Editing a nanobody against Ribonuclease T

A protein surface that mixes acidic and basic side chains with exposed backbone and a few hydrophobic spots poses an awkward chemical problem. A binder must cover the hydrophobic spots while supplying partners for the polar groups it takes away from water. A site on Ribonuclease T from Gammaproteobacteria posed this problem to a nanobody. The structures and all effects on binding described here were computed, not measured.

Target sequence: MKDTDSQTPPDTATTPSIAERFRGFLPVVVDVETAGFNAQTDALLEIACIPILMDEQGKLYQGKALGAHIEPFAGANLEASALKFTGINPNSPMRKAISEDEKTALRRIFKALKAIKKEHGCRQCILVGHNAHFDLGFLNAAIARTNSKNHSPFHAFSVLDTATLAALSFGHTVLARTCVMAGIEFNNDNAHSALYDTQKTAELFCKICNETPMLNKSAQTDDLSKNNED

Starting nanobody: EVQLQASGGGLVQAGGSLRLSCAASGSSDYDLSFAWYRQSPGKERELVAKSSADGGSYADSVKGRFTISNDAAKNTVDLQMNSLKPEDTAVYYCNAVLRGYRGGALVAVRVWGQGTQVTVSS

A model of the two together, with the target as the first chain:
Amino acid sequence: MKDTDSQTPPDTATTPSIAERFRGFLPVVVDVETAGFNAQTDALLEIACIPILMDEQGKLYQGKALGAHIEPFAGANLEASALKFTGINPNSPMRKAISEDEKTALRRIFKALKAIKKEHGCRQCILVGHNAHFDLGFLNAAIARTNSKNHSPFHAFSVLDTATLAALSFGHTVLARTCVMAGIEFNNDNAHSALYDTQKTAELFCKICNETPMLNKSAQTDDLSKNNED
Amino acid sequence: EVQLQASGGGLVQAGGSLRLSCAASGSSDYDLSFAWYRQSPGKERELVAKSSADGGSYADSVKGRFTISNDAAKNTVDLQMNSLKPEDTAVYYCNAVLRGYRGGALVAVRVWGQGTQVTVSS
């Protein structure tokens, strides 16, 4: 007769979740289009956000994109070279018909992100970007202009930077080059659309994280013990 | 393919109240921003209220009397109209700006509902 085993059900704490992967942070890939390089004076023109989620197998994937075409704030500087580079005409009646002021856009996007982070058990969002300080700078300047600090789900200064991850993984930092090296399709004709670059940054982030084991090995501890023997 | 269906209009005496409702169908792939407009006979269509994450913004002529609210779970937007005046008589239109991803780009399009008549008698 075989012994009857008393088994507890499998521990559901072993089910992977995005909340556990980054210790309560929901990664949100952000890219902006701007009318210059100075976050304090130059207009924020577009923003795109993609929350990063996790499936039942523990693989990261892109959530639903959020974004806005943004009316320049009052008194904003519009560098002609930046407008030419992006192809954005903020004075076009067609663009004005679908644009939002900064406060309206940010509060809408932040409310949606707060719902997503709550749904997935996260405490806060962390900005993911390619050269992320640029996007965070413009986001924080817009938050300050609109008095939206208490509405923002984002950590004020912490980011995850795919340029750093790309340097670690491939030895290169340029988004287009790194995507090609990662086997991610990249069409240069679509570059500089906030949503396209956000989507490609999200693909890169997910691919690197999904294919790179976390460095949490008890074997390193064992090696250190051996090295310390006298 | 997104359709907006407005309801709740009618005839009401001055000082009364009405609640307009607008439901979006076919919208599950989109992020929606709702507004209410109205058009009185012989006048241009005007913005009445715009929904926002902070509640809403309003035309000066309706501030304190009208309240816009939305229910994201139902994809509906309502306009509560209190202390109605004869000058509020108009056809009321709901409106949404739909934002989504198509072909590698952020796209936005404005969609209008059918009008619903509101008549305020003295």
């Amino acid at each position: 007769m075989k012994d009857t085993d008393s088994q507890t059900p499998p521990d559901t704490a072993t089910t992977p979740s995005i909340a556990e992967r980054f210790r309560g942070f929901l990664p949100v890939v952000v890219d902006v289009e701007t009318a210059g390089f100075n976050a304090q004076t130059d207009a924020l023109l577009e923003i795109a956000c993609i929350p990063i989620l996790m499936d039942e197998q523990g693989k990261l994937y892109q959530g639903k994109a959020l974004g806005a075409h943004i009316e320049p704030f009052a008194g904003a500087n519009l560098e002609a070279s930046a407008l030419k580079f992006t192809g954005i005409n903020p004075n076009s009646p067609m663009r004005k018909a679908i644009s939002e002021d900064e406060k309206t856009a940010l509060r809408r996007i932040f409310k949606a992100l707060k719902a997503i982070k709550k749904e997935h058990g996260c405490r806060q969002c962390i900005l993911v970007g390619h050269n992320a300080h640029f996007d965070l700078g413009f986001l924080n300047a817009a938050i300050a202009r609109t008095n939206s600090k208490n509405h923002s789900p984002f950590h004020a200064f912490s980011v995850l930077d795919t340029a750093t991850l790309a340097a670690l993984s491939f030895g290169h930092t340029v988004l287009a080059r790194t995507c090609v090296m990662a086997g991610i399709e990249f069409n240069n004709d679509n570059a500089h659309s906030a949503l396209y670059d956000t989507q490609k940054t999200a693909e890169l982030f997910c691919k690197i994280c999904n294919e790179t084991p976390m460095l949490n090995k008890s074997a390193q501890t064992d090696d250190l013990s051996k090295n310390n023997e006298d | 393919e997104v359709q907006l269906q407005a309801s709740g209009g009618g005839l009401v005496q001055a000082g009364g109240s009405l609640r307009l409702s607008c439901a979006a169908s076919g919208s599950s792939d989109y992020d929606l921003s709702f507004a209410w407009y109205r058009q009185s006979p012989g006048k241009e269509r005007e913005l009445v209220a715009k929904s926002s994450a902070d509640g809403g913004s309003y035309a000066d002529s309706v501030k304190g009397r009208f309240t816009i609210s939305n229910d994201a779970a139902k994809n509906t937007v309502d306009l509560q109209m209190n202390s109605l005046k004869p000058e509020d008589t108009a056809v009321y239109y709901c409106n949404a700006v739909l934002r989504g991803y198509r072909g590698g780009a952020l796209v936005a399009v404005r969609v209008w509902g059918q009008g619903t008549q509101v008549t305020v008698s003295s």

Residues are numbered sequentially along each chain, not by an antibody scheme. At the start, the binder's D31 in CDR1 and D54 in CDR2 formed salt bridges with the target's R108 and R107, respectively. In CDR3, V97 and A108 rested against the target's I98, while L106 lay along the target's G67, A68 and H69 and reached L195. The binder's R99 paired with the target's E100 and hydrogen-bonded to the backbone of I98, close to the like charge of R108. Each design was made from the best so far, called the parent, and compared with it. Edits always refer to the binder.

With S33Y engineered into CDR1, the target was predicted to find the nanobody a far looser partner. S33 had only grazed the target's E100 and R108, and the variant could not be placed reliably. A tyrosine ring may have been too large for the space beside those charged residues. The parent was kept.

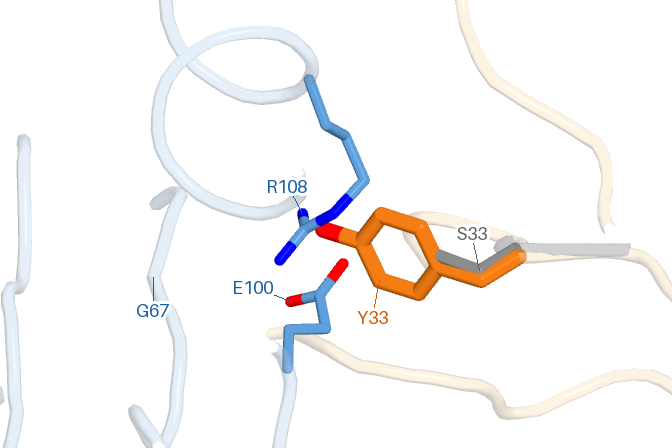
S33Y laid onto the parent's pose near target G67, E100 and R108, with the old side chain gray, the new one orange and target residues blue. Here and below, any dashes link polar atoms that lie close in one sampled model; the text follows the consensus of the predictions, so the two can differ.

The next design combined R99Y and V107F in CDR3, and the computed verdict was strongly detrimental. Tyrosine could not reproduce the salt bridge from R99 to the target's E100, while V107 had no steady contact to lose. No dependable binding geometry emerged, and the two effects could not be separated. Neither edit was retained.

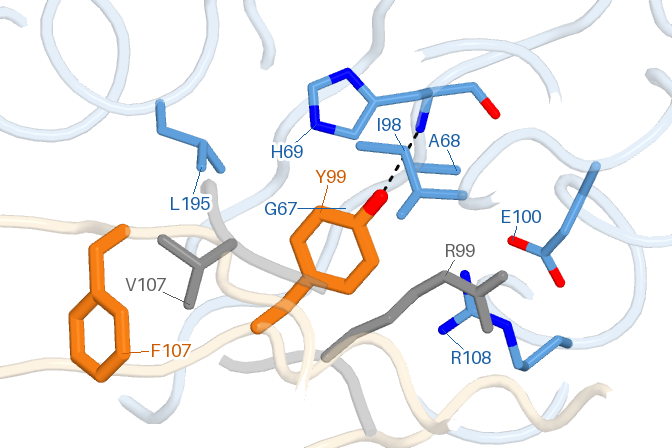
R99Y and V107F with target G67, H69, I98, E100 and R108.

Here is what V109H did in CDR3: it raised predicted affinity. Valine and histidine alike only brushed the target's I98, and the binder's L106 lost its contact with the target's L195, so the contacts did not explain the gain. This design became the parent.

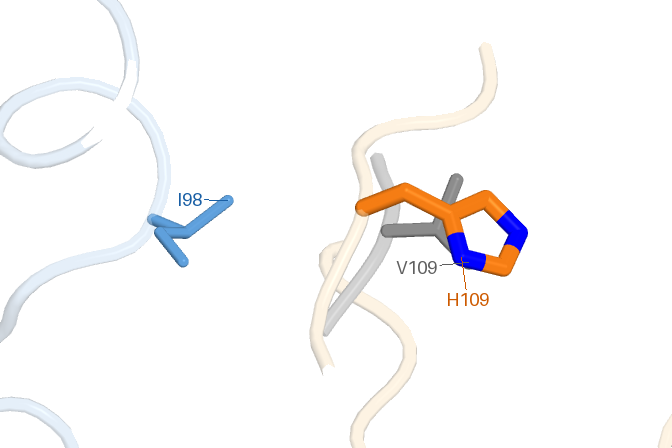
V109H beside target I98.

G104N, L106F and A108I, made together in CDR3, appeared beneficial to predicted binding. G104 had shared a backbone hydrogen bond with the target's Y196, whereas N104 made no steady contact. L106 had lain on the target's G67, A68 and H69, but F106 settled against A65, L66 and L195. I108 met the target's I98, as alanine had. The larger hydrophobic side chains plausibly covered these nonpolar surfaces better, although no single edit could be credited.

The whole pose also shifted. The binder's K50 gained a salt bridge to the target's E71 and a hydrogen bond to the backbone of S99, and D31 now pressed against the target's R108. A53 left the target's R107 and K111 for K103 and T104, and D54 exchanged its salt bridge with R107 for one with K103. All three edits were carried into the new parent.

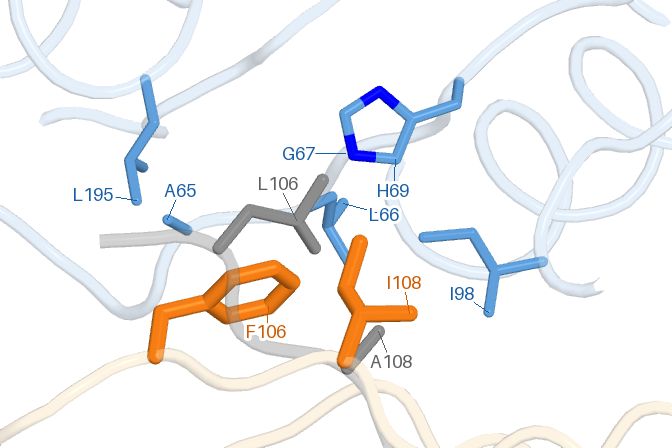
L106F and A108I with target A65, L66, G67, H69, I98 and L195, the old binder laid onto the new pose.

Given R99P in CDR3, the nanobody was expected to be a much looser partner for the target. Proline could replace neither the salt bridge to the target's E100 nor the hydrogen bond to the I98 backbone, and it also restricts a loop's shape. The variant found no settled position and was dropped.

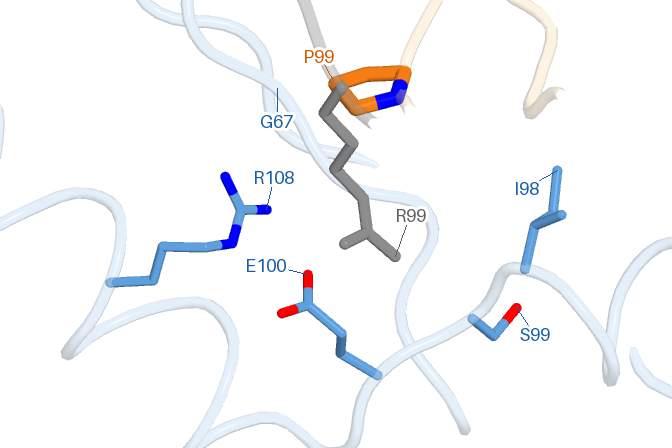
R99P laid onto the parent's pose near target I98, S99, E100 and R108.

For S52R in CDR2 with R99K and Y101G in CDR3, the prediction was strongly detrimental. S52 had lightly touched the target's D101 and T104, and Y101 now lay against the target's K64 and A65, hydrogen-bonding to the A65 backbone. The design added bulk at the first spot, removed a ring from the second and shortened the basic side chain facing E100. Any of these could have left its placement uncertain, and the parent stayed.

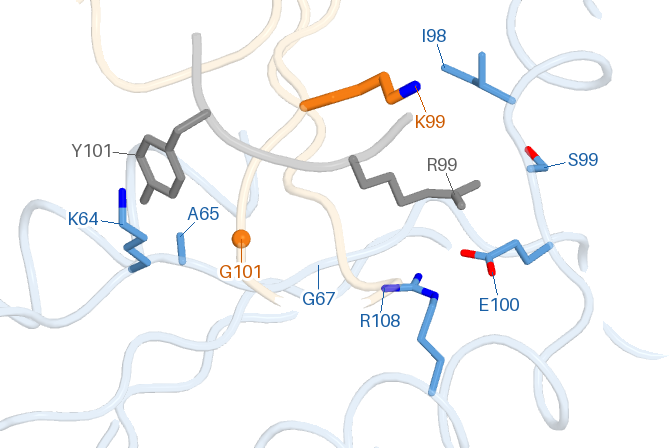
R99K and Y101G with target K64, A65, I98, E100 and R108.

S52I in CDR2 and R99A in CDR3 together lowered predicted affinity sharply. Isoleucine brought a hydrophobic branch toward the target's polar D101 and T104, while alanine removed the group that had engaged E100 and the I98 backbone. The modelled complex was unreliable, with neither edit's share known, and both were discarded.

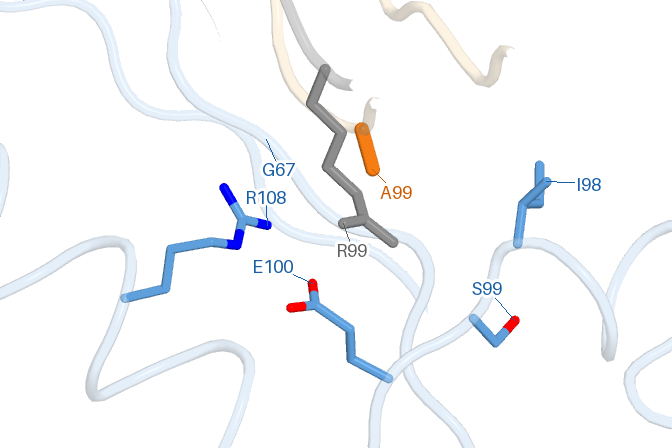
R99A laid onto the parent's pose near target I98, S99, E100 and R108.

R99K alone appeared highly detrimental to computed binding. Lysine preserved the positive charge, yet the variant had no convincing placement, suggesting that charge was not enough. Arginine's longer reach and flat guanidinium group, which donates hydrogen bonds in several directions, probably let it serve the target's E100 and the I98 backbone at once. The parent kept R99.

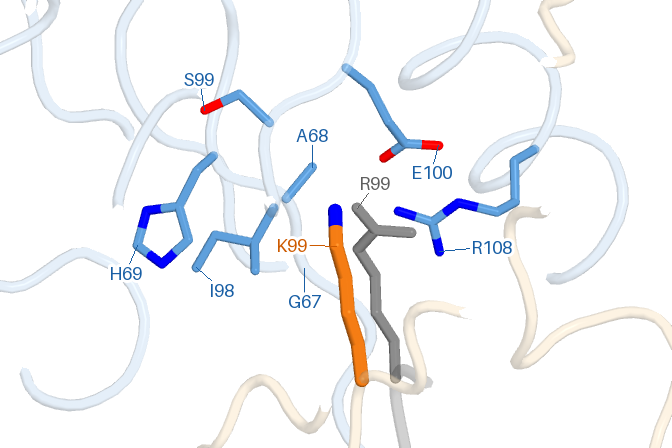
R99K laid onto the parent's pose near target H69, I98, E100 and R108.

When R99Y, F106L and H109T were built into CDR3, the target was predicted to hold the binder far more loosely. Besides removing the salt bridge to the target's E100, the design took away the ring that had covered A65, L66 and L195. H109 had no steady contact by then. No trustworthy pose remained to apportion the loss, and the design was set aside.

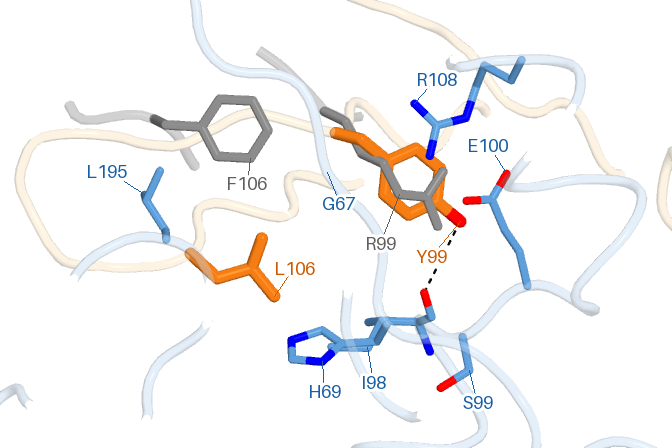
R99Y and F106L with target G67, H69, I98, E100 and L195.

The variant with S52D in CDR2 and R99Y and Y101E in CDR3 received a strongly detrimental computed verdict. Aspartate put a negative charge near the target's D101, tyrosine left the target's E100 without its partner, and glutamate replaced the ring beside K64 and A65. Whatever attraction K64 offered the new glutamate, the binding geometry was unresolved. The parent was unchanged.

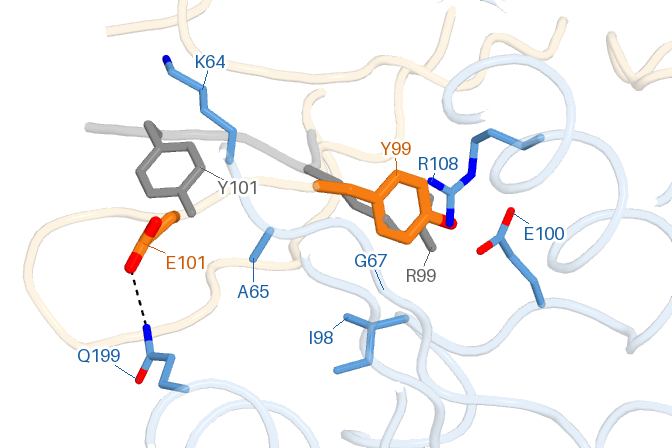
R99Y and Y101E with target K64, A65, I98, E100 and R108.

The effect of A53L and D54E in CDR2, with Y101L in CDR3, was a steep fall in predicted affinity. A53 had sat against the target's K103 and T104, hydrogen-bonding to T104 through its backbone, and D54 had paired with K103. Longer side chains may have pushed CDR2 off this helix, but leucine also gave up the Y101 hydrogen bond to the target's A65. The variant could not be positioned with confidence and was not kept.

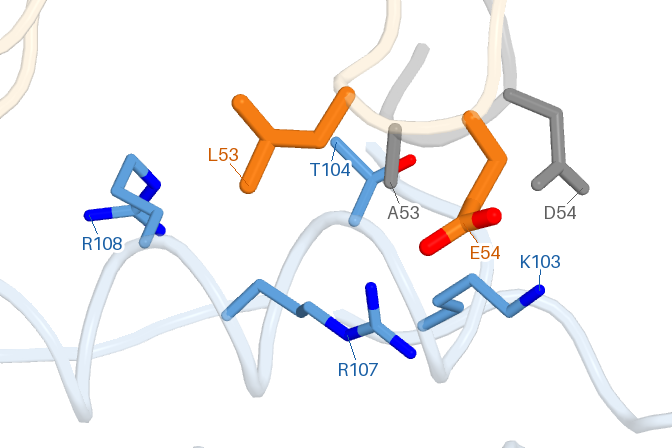
A53L and D54E laid onto the parent's pose near target K103, T104, R107 and R108.

A53Q by itself in CDR2 appeared very harmful to modelled binding, and no reliable complex emerged. Because polar glutamine fared like the design containing leucine, size seemed a likelier problem than polarity. Alanine probably allowed the binder's backbone close enough to bond with the target's T104, and it stayed in the parent.

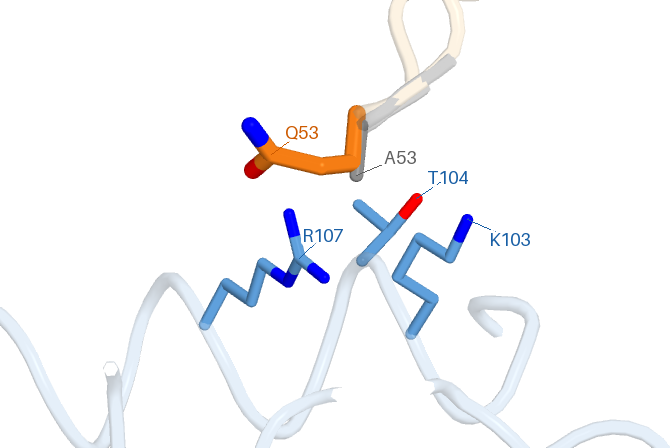
A53Q with target K103, T104 and R107.

With K50H and A53P in CDR2 and Y101F in CDR3, the target was expected to find the binder a far weaker partner. Histidine, shorter and mostly neutral, was a poor substitute for the lysine that reached the target's E71 and S99. Proline lacks a backbone NH and could have disturbed the approach to T104, while phenylalanine lacks the hydroxyl that probably bonded to A65. The pose became uncertain, with no one edit identifiable as the cause, and all were dropped.

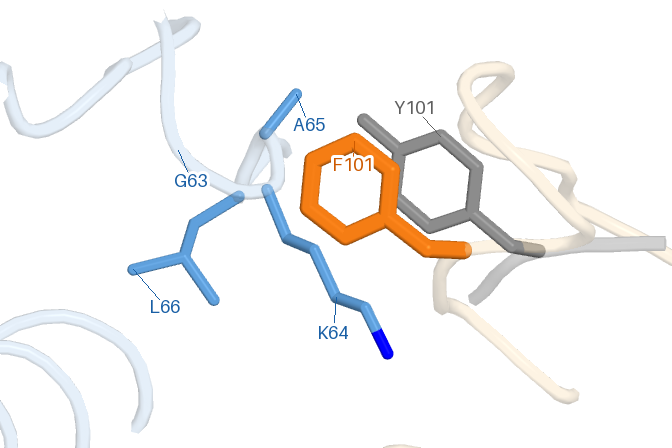
Y101F laid onto the parent's pose near target G63, K64, A65 and L66.

R99Y was then evaluated alone, and the predicted verdict was strongly detrimental. Tyrosine offered bulk and a hydrogen-bond donor but no charge for the target's E100, and the binder again lacked a well-defined position. This edit may therefore have been enough to account for the earlier combinations containing it. The parent stood.

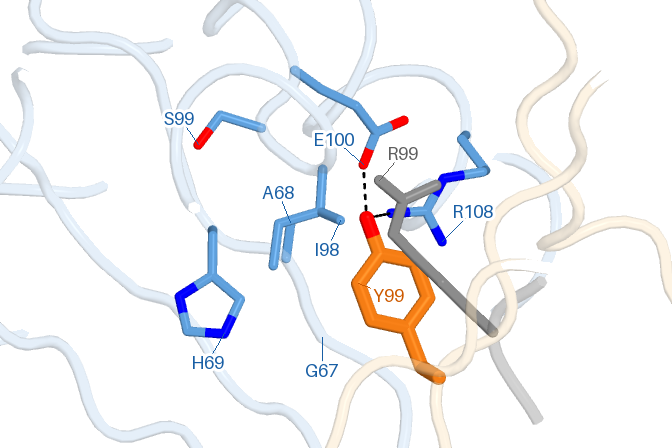
R99Y with target G67, H69, I98, E100 and R108.

In CDR1, D29F greatly lowered predicted affinity. Neither residue made a steady target contact, but the pose moved. The binder's Y30 gained contacts with the target's A112 and A115, D31 abandoned the target's R108 for K64, and K50 lost its salt bridge to the target's E71. The edit presumably acted indirectly, perhaps by reshaping CDR1, and it was rejected.

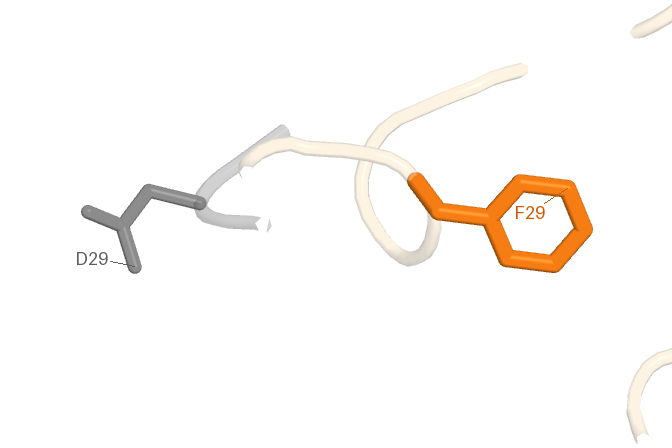
D29F, with the old binder laid onto the new pose and no target residue close enough to be drawn.

S52T in CDR2 together with R110Q in CDR3 appeared beneficial to computed binding. T52 skimmed the target's D101 and T104 just as serine had. R110 had leaned on the target's A97 and I98, and Q110 kept only the I98 contact. These contacts offered no clear explanation, and neither edit was tested alone. Both entered the new parent.

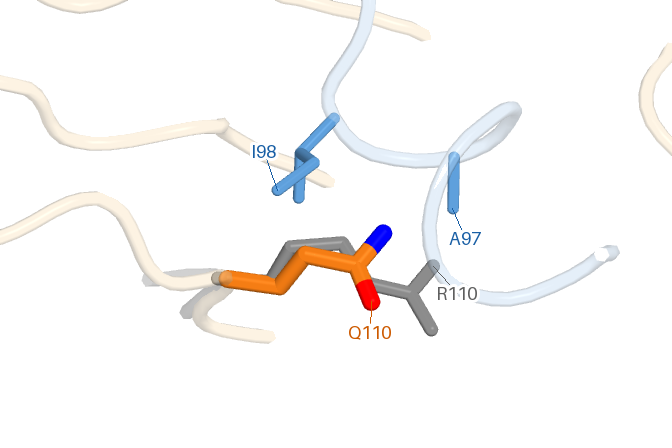
R110Q with target A97 and I98.

Once D31Y and S33H were introduced into CDR1 and R99M into CDR3, the target was predicted to find the binder a much looser partner. The pose shifted. Y31 only grazed the target's R108, where aspartate had formed a salt bridge, and H33 moved from the edge of E100 onto I98. M99 drifted from the target's E100 and I98 to faint contact with A65, L66 and G67. The new contacts apparently could not repay the lost charge pairing, and the parent remained.

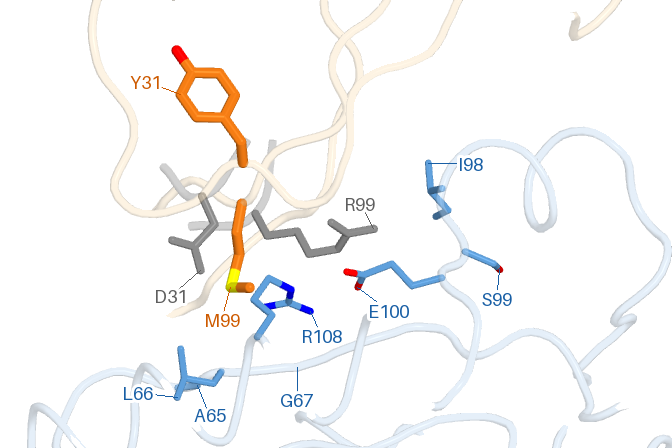
R99M and D31Y with target A65, L66, G67, I98, E100 and R108.

The best design overall carried S52T, G104N, L106F, A108I, V109H and R110Q. It was predicted to bind far better than the starting nanobody, with a confidently modelled interface.

Final nanobody: EVQLQASGGGLVQAGGSLRLSCAASGSSDYDLSFAWYRQSPGKERELVAKSTADGGSYADSVKGRFTISNDAAKNTVDLQMNSLKPEDTAVYYCNAVLRGYRGNAFVIHQVWGQGTQVTVSS

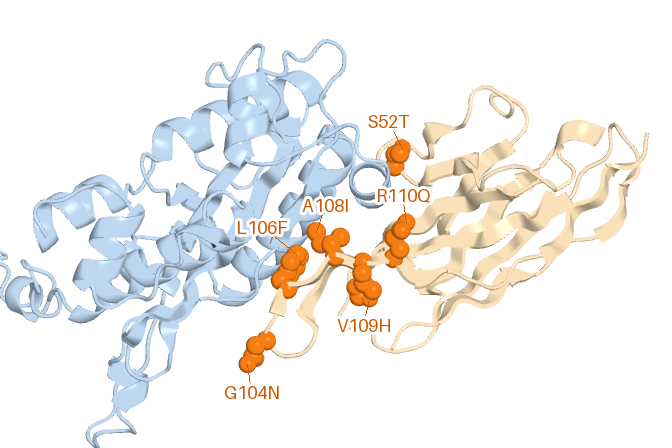
The final complex, with the target pale blue, the binder pale orange and the side chains that differ from the start as orange spheres.

For this target, the predictions favored arginine at binder position 99, spanning the target's E100 and the I98 backbone. Every design that replaced it fared far worse, even with lysine. The favored interface also matched the binder's D31, K50 and D54 to the target's R108, E71 and K103, respectively, and kept a small alanine at position 53 against K103 and T104. In CDR3, it placed Y101 by the target's K64 and A65, aromatic F106 across A65, L66, G67 and L195, and V97, I108 and Q110 around I98. Most of these preferences rested on contacts or combined edits, so they were less certain than those at positions 99 and 53.

The predictions argued against bulk at binder positions 33 and 53, against phenylalanine at 29, and against trading salt bridges for larger neutral residues. They favored keeping the charge pairs intact while giving CDR3 fuller hydrophobic side chains where it met the target's nonpolar surface.